The target is a type II toxin-antitoxin system mRNA interferase toxin of the RelE/StbE family, from unclassified Chloroflexota.

Target sequence, possibly one domain of the protein: MSEPCQQWRIVIDRQPKKEIRRFPRIVRQRIDAAILALAKDPRPAGCKSVKEAEKGTYRVRVGDYRVIYVVLDDERVVIVVRVGRRSERTYKRL

Starting nanobody, numbered sequentially along the chain: EVQLVESGGGLVQAGGSLRLSCVASGIISNMNYMAWYRQPPGNERDWVATIYRSSTYYADSVKGRFTVSRDNAKNTLYLQMNSLEPEDTATYYCWDRTRRIWGQGTLVTVSS

In silico complex, binder last:
């Protein structure tokens, strides 16, 4: 029933690294945990595709924040491309 | 109406090197999301290398031997292949992830 465990490589781009550093420690911990969980399942329940971005781009919600990432299936890589508050329009500048 | 045209394939001895090119024709703004695949004779198409923005990724079988790069001014993607092995014999295709188009392929044959 369970599939073999295949880990995805997580890459955090420069911009989200800078974004995450500015957040309070509690928020950073939750975001880090959500990002690490993508290594086991890059399309968890509650993820949504980002229609404005290239195919394979998703977002997950972490409280008031979103983590936007790209899944490269053949490469087995997840690239975190933005992290920010849900209501900020800066997400649209991907 | 963008087309991808690969070139640079040919016959080479094991241990040799080749550089493949993939030129994008038509109007294109960048080549930030590109990949190389290869299809060995009688086999399925396998992923080789990817360039995604400023990052590169490689299949384990080519890591350390192949290098993917691009020149956006020339709309060209490159694959530098060093230390070639007979197992690298294949038709090599470039893939534009954004536009979801394939090139026509270029044949690489590595003799022992």
């Amino acid at each position: 029933m369970s599939e073999p465990c295949q880990q995805w490589r997580i890459v955090i781009d420069r911009q989200p690294k800078k974004e995450i550093r500015r957040f309070p420690r509690i928020v950073r911990q939750r975001i880090d945990a959500a990002i690490l969980a993508l290594a086991k399942d890059p399309r968890p329940a509650g993820c949504k595709s980002v229609k404005e971005a290239e195919k394979g781009t998703y977002r997950v919600r972490v409280g008031d924040y979103r983590v936007i990432y790209v899944v490269l299936d053949d490469e087995r890589v997840v690239i975190v491309v933005r992290v920010g508050r849900r209501s900020e329009r800066t997400y649209k500048r991907l | 109406e963008v087309q991808l045209v690969e070139s640079g394939g040919g016959l080479v001895q094991a241990g040799g090197s080749l550089r493949l090119s993939c030129v994008a024709s038509g109007i294109i703004s960048n080549m930030n999301y590109m990949a190389w695949y290869r299809q060995p004779p009688g086999n399925e198409r396998d992923w080789v290398a990817t360039i995604y923005r400023s990052s590169t990724y490689y299949a384990d079988s080519v890591k350390g031997r192949f290098t993917v790069s691009r020149d956006n001014a020339k709309n060209t993607l490159y694959l530098q292949m060093n230390s070639l092995e007979p197992e690298d014999t294949a038709t090599y295709y470039c893939w534009d992830r954004t536009r979801r188009i394939w090139g026509q392929g270029t044949l690489v044959t590595v003799s022992s």

All structures and binding effects described here come from computation, and none has been measured.

The first design combines Y33L, Y57R and T98R, and it comes out far behind the starting nanobody in the prediction. Originally, the binder's Y57 in CDR2 rests on the target's V77 and I79, while Y33 in CDR1 and T98 in CDR3 only graze the target's E54. The mutant cannot be placed reliably, so no single mutation can be blamed. The starting sequence remains the reference, the best design so far.

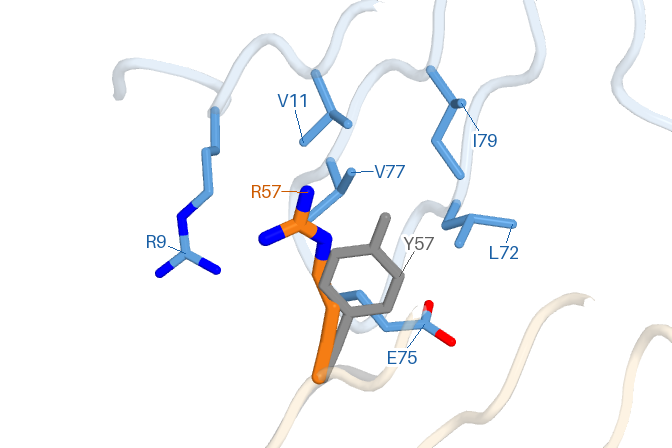
Y57R laid onto the earlier pose near target R9, V77 and I79, with the old side chain gray, the new one orange and target residues blue. The close-ups each come from a single predicted structure, whose polar contacts are dashed; only those that persist from model to model count as bonds in the text.

Y33K on its own is predicted to boost binding. Where the tyrosine hardly reaches the target's E54, the lysine lies against it and forms a salt bridge. A flexible, positively charged side chain seems well suited to this acidic loop residue. The design becomes the reference, and K33 is carried forward.

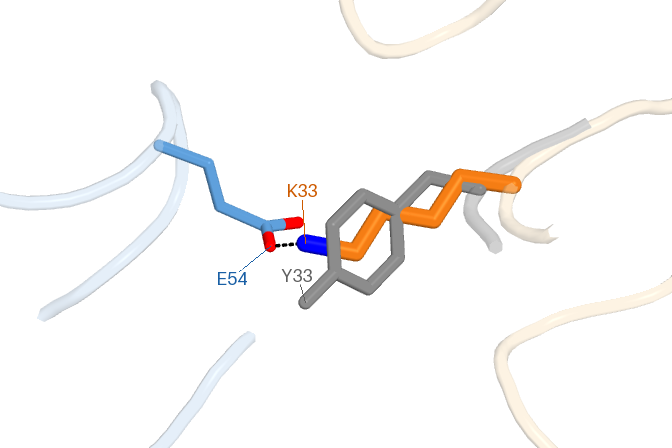
Y33K with target E54.

With M31K, also in CDR1, the modelled interaction gets much weaker. The methionine has no lasting contact, whereas the lysine touches the target's C-terminal L94 and hydrogen bonds to its backbone. Meanwhile, the target's L72 loses the binder's Y52 and gains K33. That exchange may be costly, but the contacts do not readily explain so large a drop. The reference keeps M31.

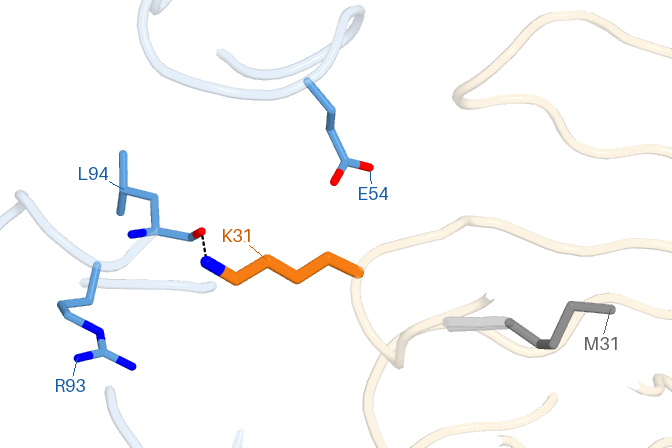
M31K with target E54, R93 and L94, the old binder laid onto the new pose.

R53D, in CDR2, leaves predicted binding about level. The arginine's salt bridge to the target's D13 disappears, and the aspartate finds no stable partner. That bridge apparently contributes little in this pose. With nothing gained, R53 stays.

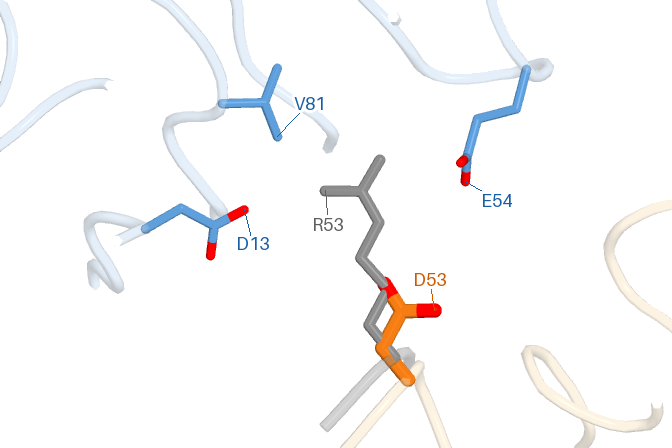
R53D with target D13, E54 and V81.

The CDR3 mutation R100F makes no appreciable difference in the prediction. The arginine lies against the target's K55, putting like charges close together, and phenylalanine keeps the contact without the charge. The repulsion therefore seems minor, and the reference is unchanged.

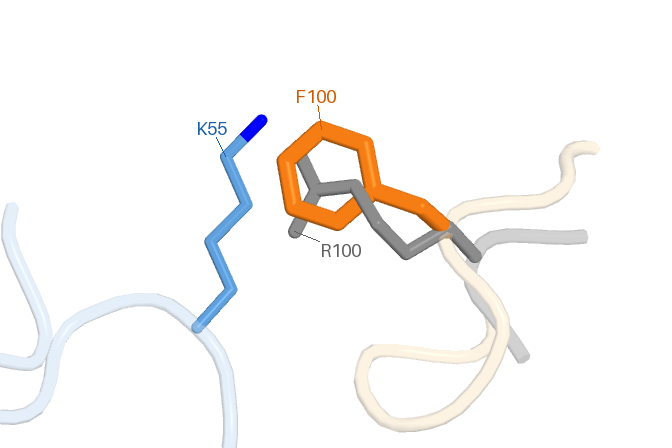
R100F with target K55.

The Y57G design is expected to be a weaker binder. In the reference, Y57 leans on the target's R9 and V77, but glycine only brushes R9. The nanobody shifts, bringing its R53 against target V81 and letting its S54 hydrogen bond to target D13. It also gives up the packing of W47, T50 and R100 against target D74, E75 and K55, respectively. The new contacts apparently cannot make up for these losses and the missing ring, so Y57 is kept.

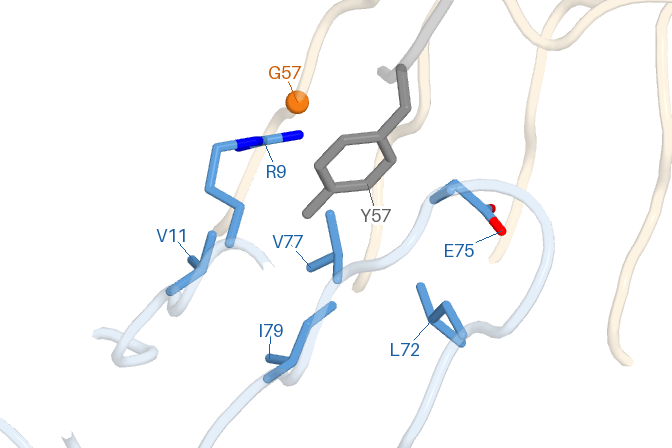
Y57G with target R9, V11, L72, V77 and I79.

Y52R, in CDR2, is predicted to diminish binding. The tyrosine hydrogen bonds to the target's E54 and packs against E54, V70, L72 and I79. Arginine forms a salt bridge with E54 but retains only I79 from that hydrophobic patch. Elsewhere, the binder's Y57 comes off target R9, and its K63 approaches that like charge. Charge pairing seems a poor substitute for the ring's coverage, and the mutation is dropped.

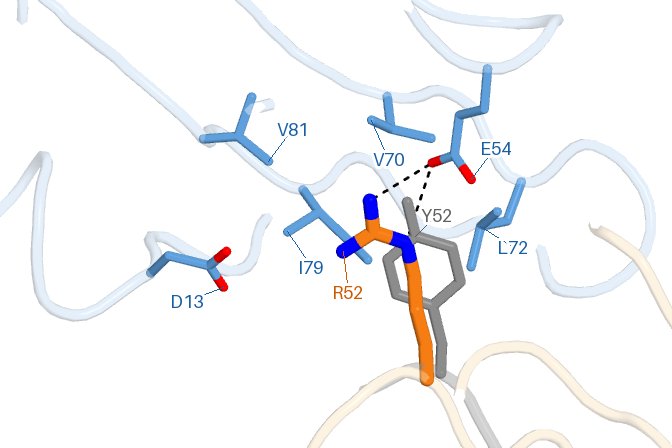
Y52R with target E54, V70, L72 and I79.

Y52S also falls behind the reference in the prediction. Serine preserves a hydrogen bond to the target's E54, but the tyrosine's hydrophobic contacts vanish and the nanobody binds in a different pose. A hydroxyl alone appears insufficient here, so Y52 remains.

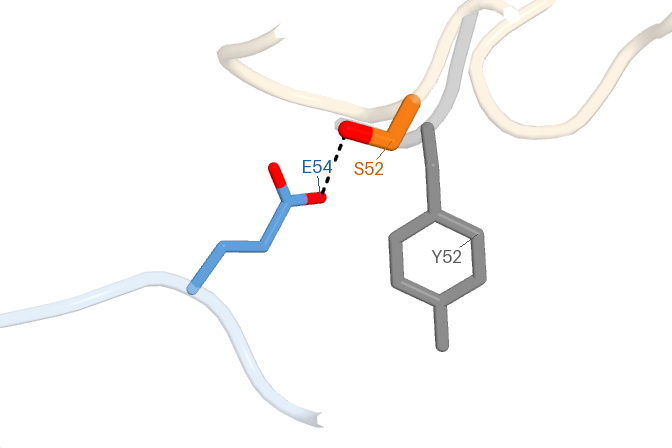
Y52S with target E54, the old binder laid onto the new pose.

Y52N is expected to make a far weaker binder and is set aside. No dependable pose emerges, so there are no new contacts to examine. A short amide would plausibly struggle to cover the target's V70, L72 and I79, although that does not explain why it fares worse than serine.

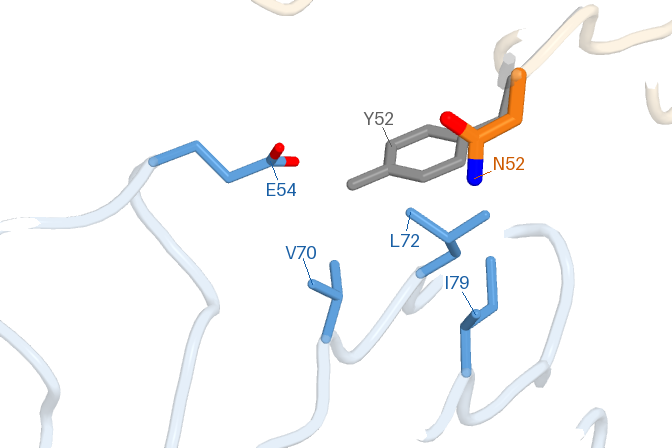
Y52N laid onto the earlier pose, with target E54, V70, L72 and I79.

When Y57R is made alone, the modelled interaction gets much weaker. The arginine still touches the target's R9, now pairing positive with positive, and the tyrosine's contact with target V77 is gone. The binder's R100 also leaves target K55. Repulsion and lost hydrophobic packing probably both count, and they may have contributed to the first design's result. The reference retains Y57.

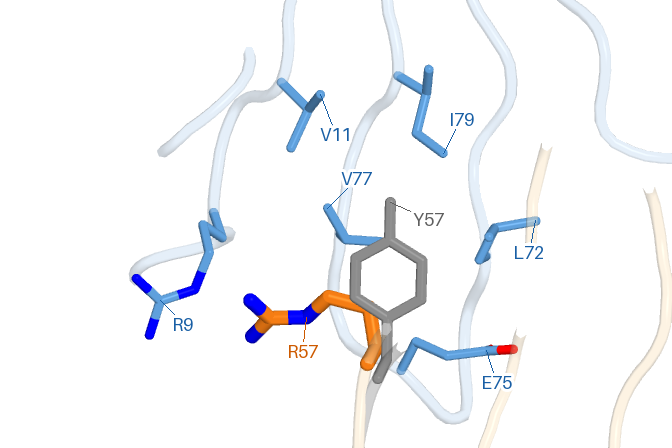
Y57R with target R9, V11, V77 and I79.

Y52D is predicted to diminish binding sharply. The tyrosine's hydrogen bond and packing give way to a carboxylate close to the target's negatively charged E54, and the pose changes. Aspartate likely repels the residue that tyrosine engages while offering nothing to the hydrophobic patch. It is not kept.

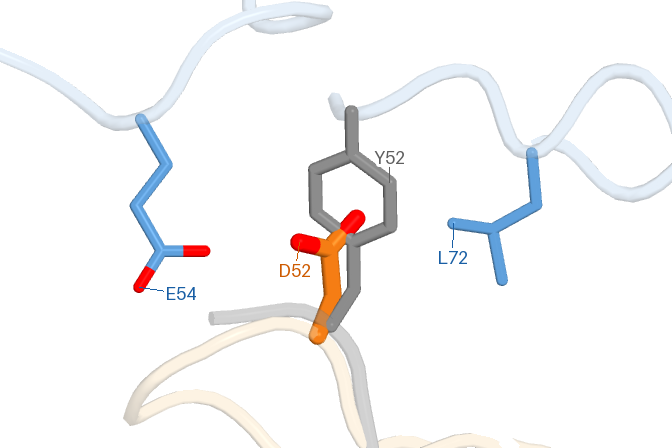
Y52D with target E54 and L72, the old binder laid onto the new pose.

Y52E likewise comes out far behind in the prediction. The longer acid also sits near the target's E54, recovers none of the tyrosine's packing and goes with a different pose. Extra reach does not appear to ease the charge mismatch, and the reference stands.

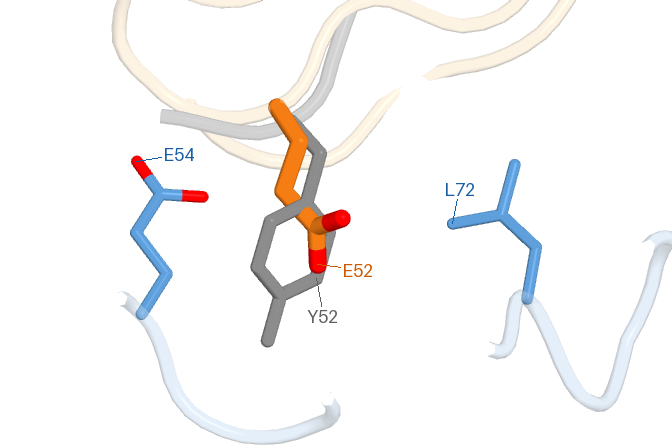
Y52E with target E54 and L72, the old binder laid onto the new pose.

A design combining T50D, Y52F and R53F in CDR2 is expected to be a much weaker binder. In the reference, T50 hydrogen bonds to the target's E75, Y52 to its E54, and R53 pairs with its D13. The mutant has no trustworthy pose. An acid beside E75 and the loss of the tyrosine hydroxyl are both plausible liabilities, but their effects cannot be separated. None of these mutations is carried forward.

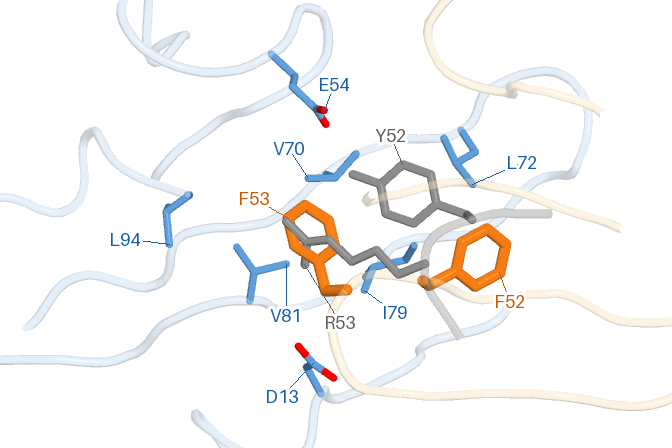
Y52F and R53F with target D13, E54, V70, L72 and I79.

Together, K33R, Y57W and R100S come out ahead in the prediction. R33 keeps the lysine's salt bridge to the target's E54, while S100 gives up the arginine's contact with target K55. Where Y57 touches target R9 and V77, W57 spreads over V11, L72, V77 and I79 and hydrogen bonds to E75. The pose shifts: the binder's R53 reaches target Q15 and V81, its S54 backbone bonds to target D13, and its W47 leaves target D74. The broad indole ring is an appealing explanation, though this design alone cannot assign credit. All three mutations enter the new reference.

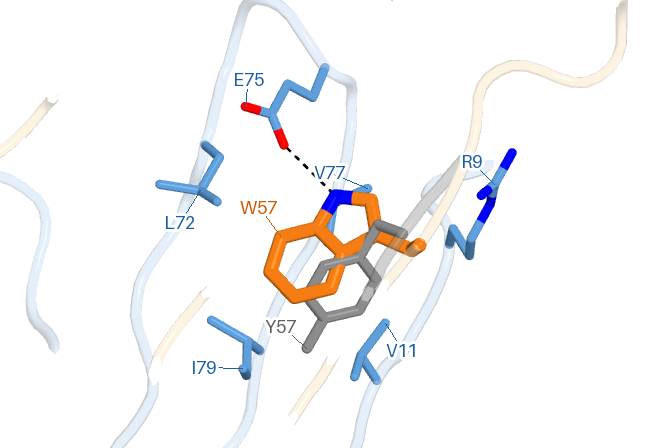
Y57W with target V11, L72, E75, V77 and I79, the old binder laid onto the new pose.

On this background, Y52L makes the modelled interaction much weaker. Leucine still touches the target's I79 but loses the tyrosine's packing and hydrogen bond with E54. The binder's W57 also loses target L72 and its bond to E75, and the Y58 backbone no longer bonds to target R9. Hydrophobicity alone seems inadequate at position 52, which may also help seat the rest of CDR2. Y52 stays.

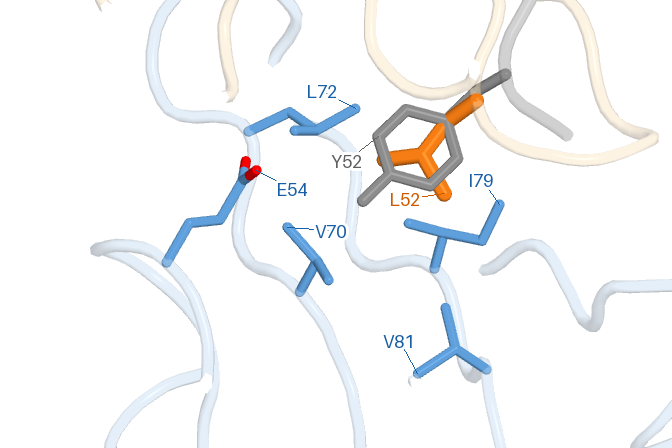
Y52L with target E54, V70, L72 and I79.

The combination of R33I, Y52L and S54R is predicted to diminish binding greatly, and it is discarded. It replaces both R33 and Y52, partners of the target's E54, along with the serine that hydrogen bonds to target D13 and the R14 backbone. Its placement on the target is uncertain. Since Y52L is already very costly alone, little can be inferred about the other mutations.

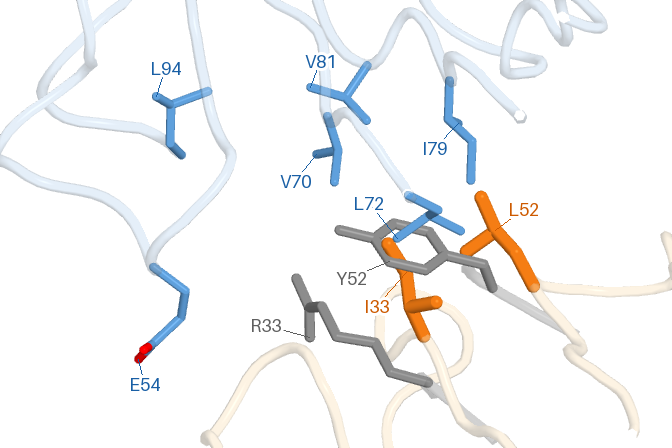
Y52L and R33I with target E54, V70, L72 and I79.

Reverting with W57Y gives a design expected to bind more weakly. Tyrosine covers the target's L72, V77 and I79 but misses V11 and the hydrogen bond to E75. As the pose shifts, the binder's W47 regains target D74, but R53 leaves target Q15 and V81, and the S54 backbone loses target D13. This isolates a benefit of tryptophan, probably from its larger surface and ring NH, so W57 is retained.

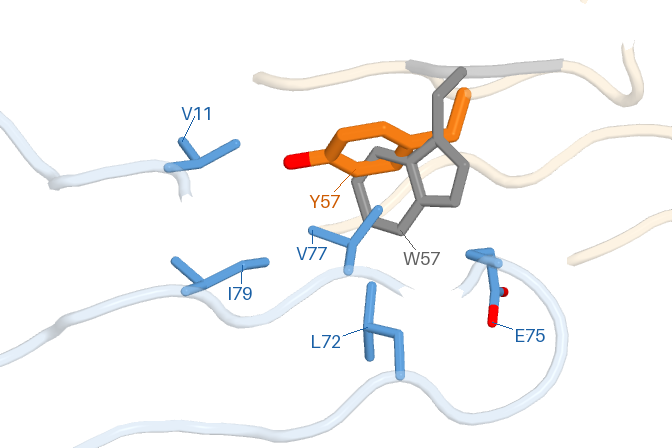
W57Y with target V11, L72, E75, V77 and I79, the old binder laid onto the new pose.

R33Y, S54T and S55G together land far behind in the prediction. Y33 touches the target's E54 without the arginine's salt bridge. Both serines hydrogen bond to target D13 in the reference, whereas T54 and G55 make no lasting contact. The binder's W57 also loses target V11 and its hydrogen bond to E75, though it still lies against E75. The loss of polar anchors is a likely cause, but each mutation's share is unknown. The reference is unchanged.

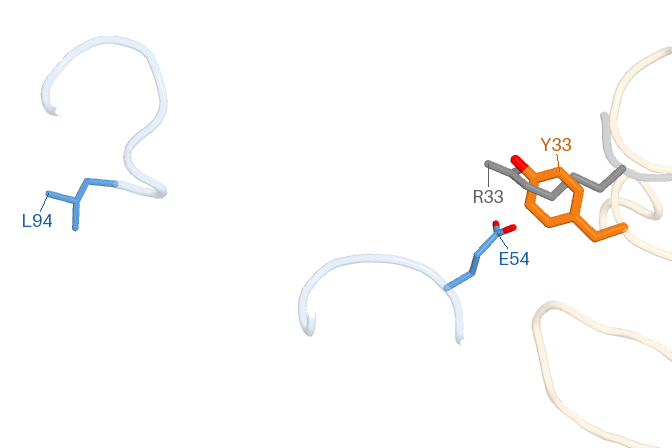
R33Y with target E54 and L94.

M31K, now made alongside R33, W57 and S100, is predicted to boost binding. The methionine has no persistent contact, and the lysine only skims the target's E54. The larger change is at the binder's R33, which trades its E54 salt bridge for bridges to target D74 and E75 and packs against L72. In the framework, Y37 loses its hydrogen bond to target D74, and W47 leaves E75. The benefit may be indirect, with added positive charge near E54 freeing R33 to turn. Given its earlier result, the mutation's value evidently depends on the surrounding sequence. This design becomes the reference.

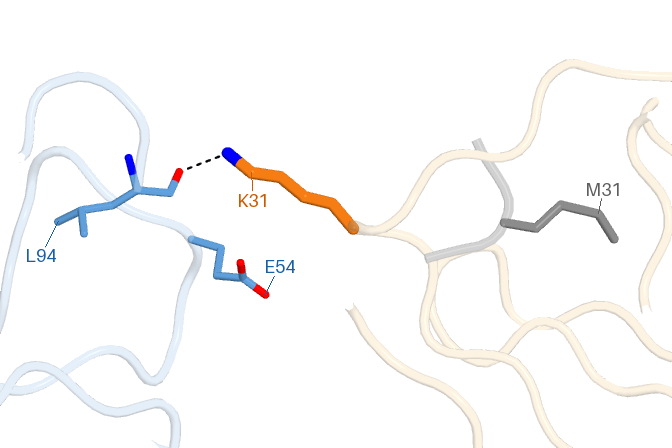
M31K with target E54 and L94, the old binder laid onto the new pose.

The best design overall carries M31K, Y33R, Y57W and R100S. It has a confidently modelled interface and is expected to be a far stronger binder than the starting nanobody.

Final sequence: EVQLVESGGGLVQAGGSLRLSCVASGIISNKNRMAWYRQPPGNERDWVATIYRSSTWYADSVKGRFTVSRDNAKNTLYLQMNSLEPEDTATYYCWDRTRSIWGQGTLVTVSS

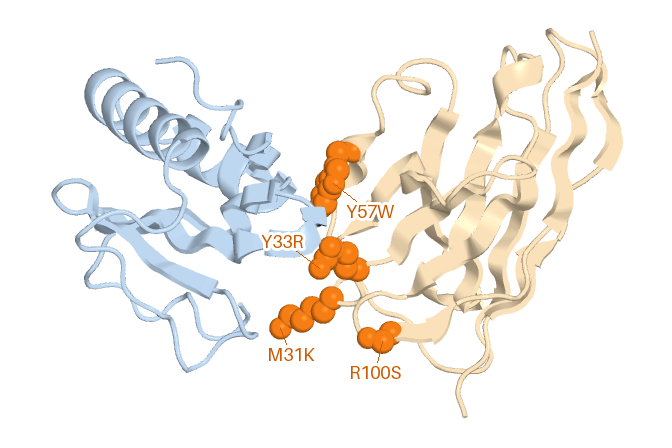
The final complex, with the target pale blue, the binder pale orange and side chains that differ from the start shown as orange spheres.

The predictions favor a binder that covers the target's hydrophobic strands with aromatic CDR2 side chains that can also donate hydrogen bonds. Position 52 wants tyrosine, which reaches target L72 and I79 while bonding to E54, and every replacement tried falls behind. Position 57 does best with tryptophan, which lies across target R9, V11, L72 and V77 and bonds to E75.

Around this core, the models favor positive charges and small polar groups facing the target's acids. Position 33 suits lysine or arginine. In the final binder, R33 pairs with target D74 and E75, R97 with D74, and R53 with E54. The binder's T50 bonds to target E75, and S54 and S55 bond to D13, although these three are never mutated alone. K31 helps only in the later background, while positions 53 and 100 tolerate the single mutations tried in the earlier one.

The predictions argue against acids at binder position 52 beside target E54, arginine at position 57 beside target R9, and giving up either aromatic ring, even when the replacement keeps a hydrogen bond or adds a salt bridge.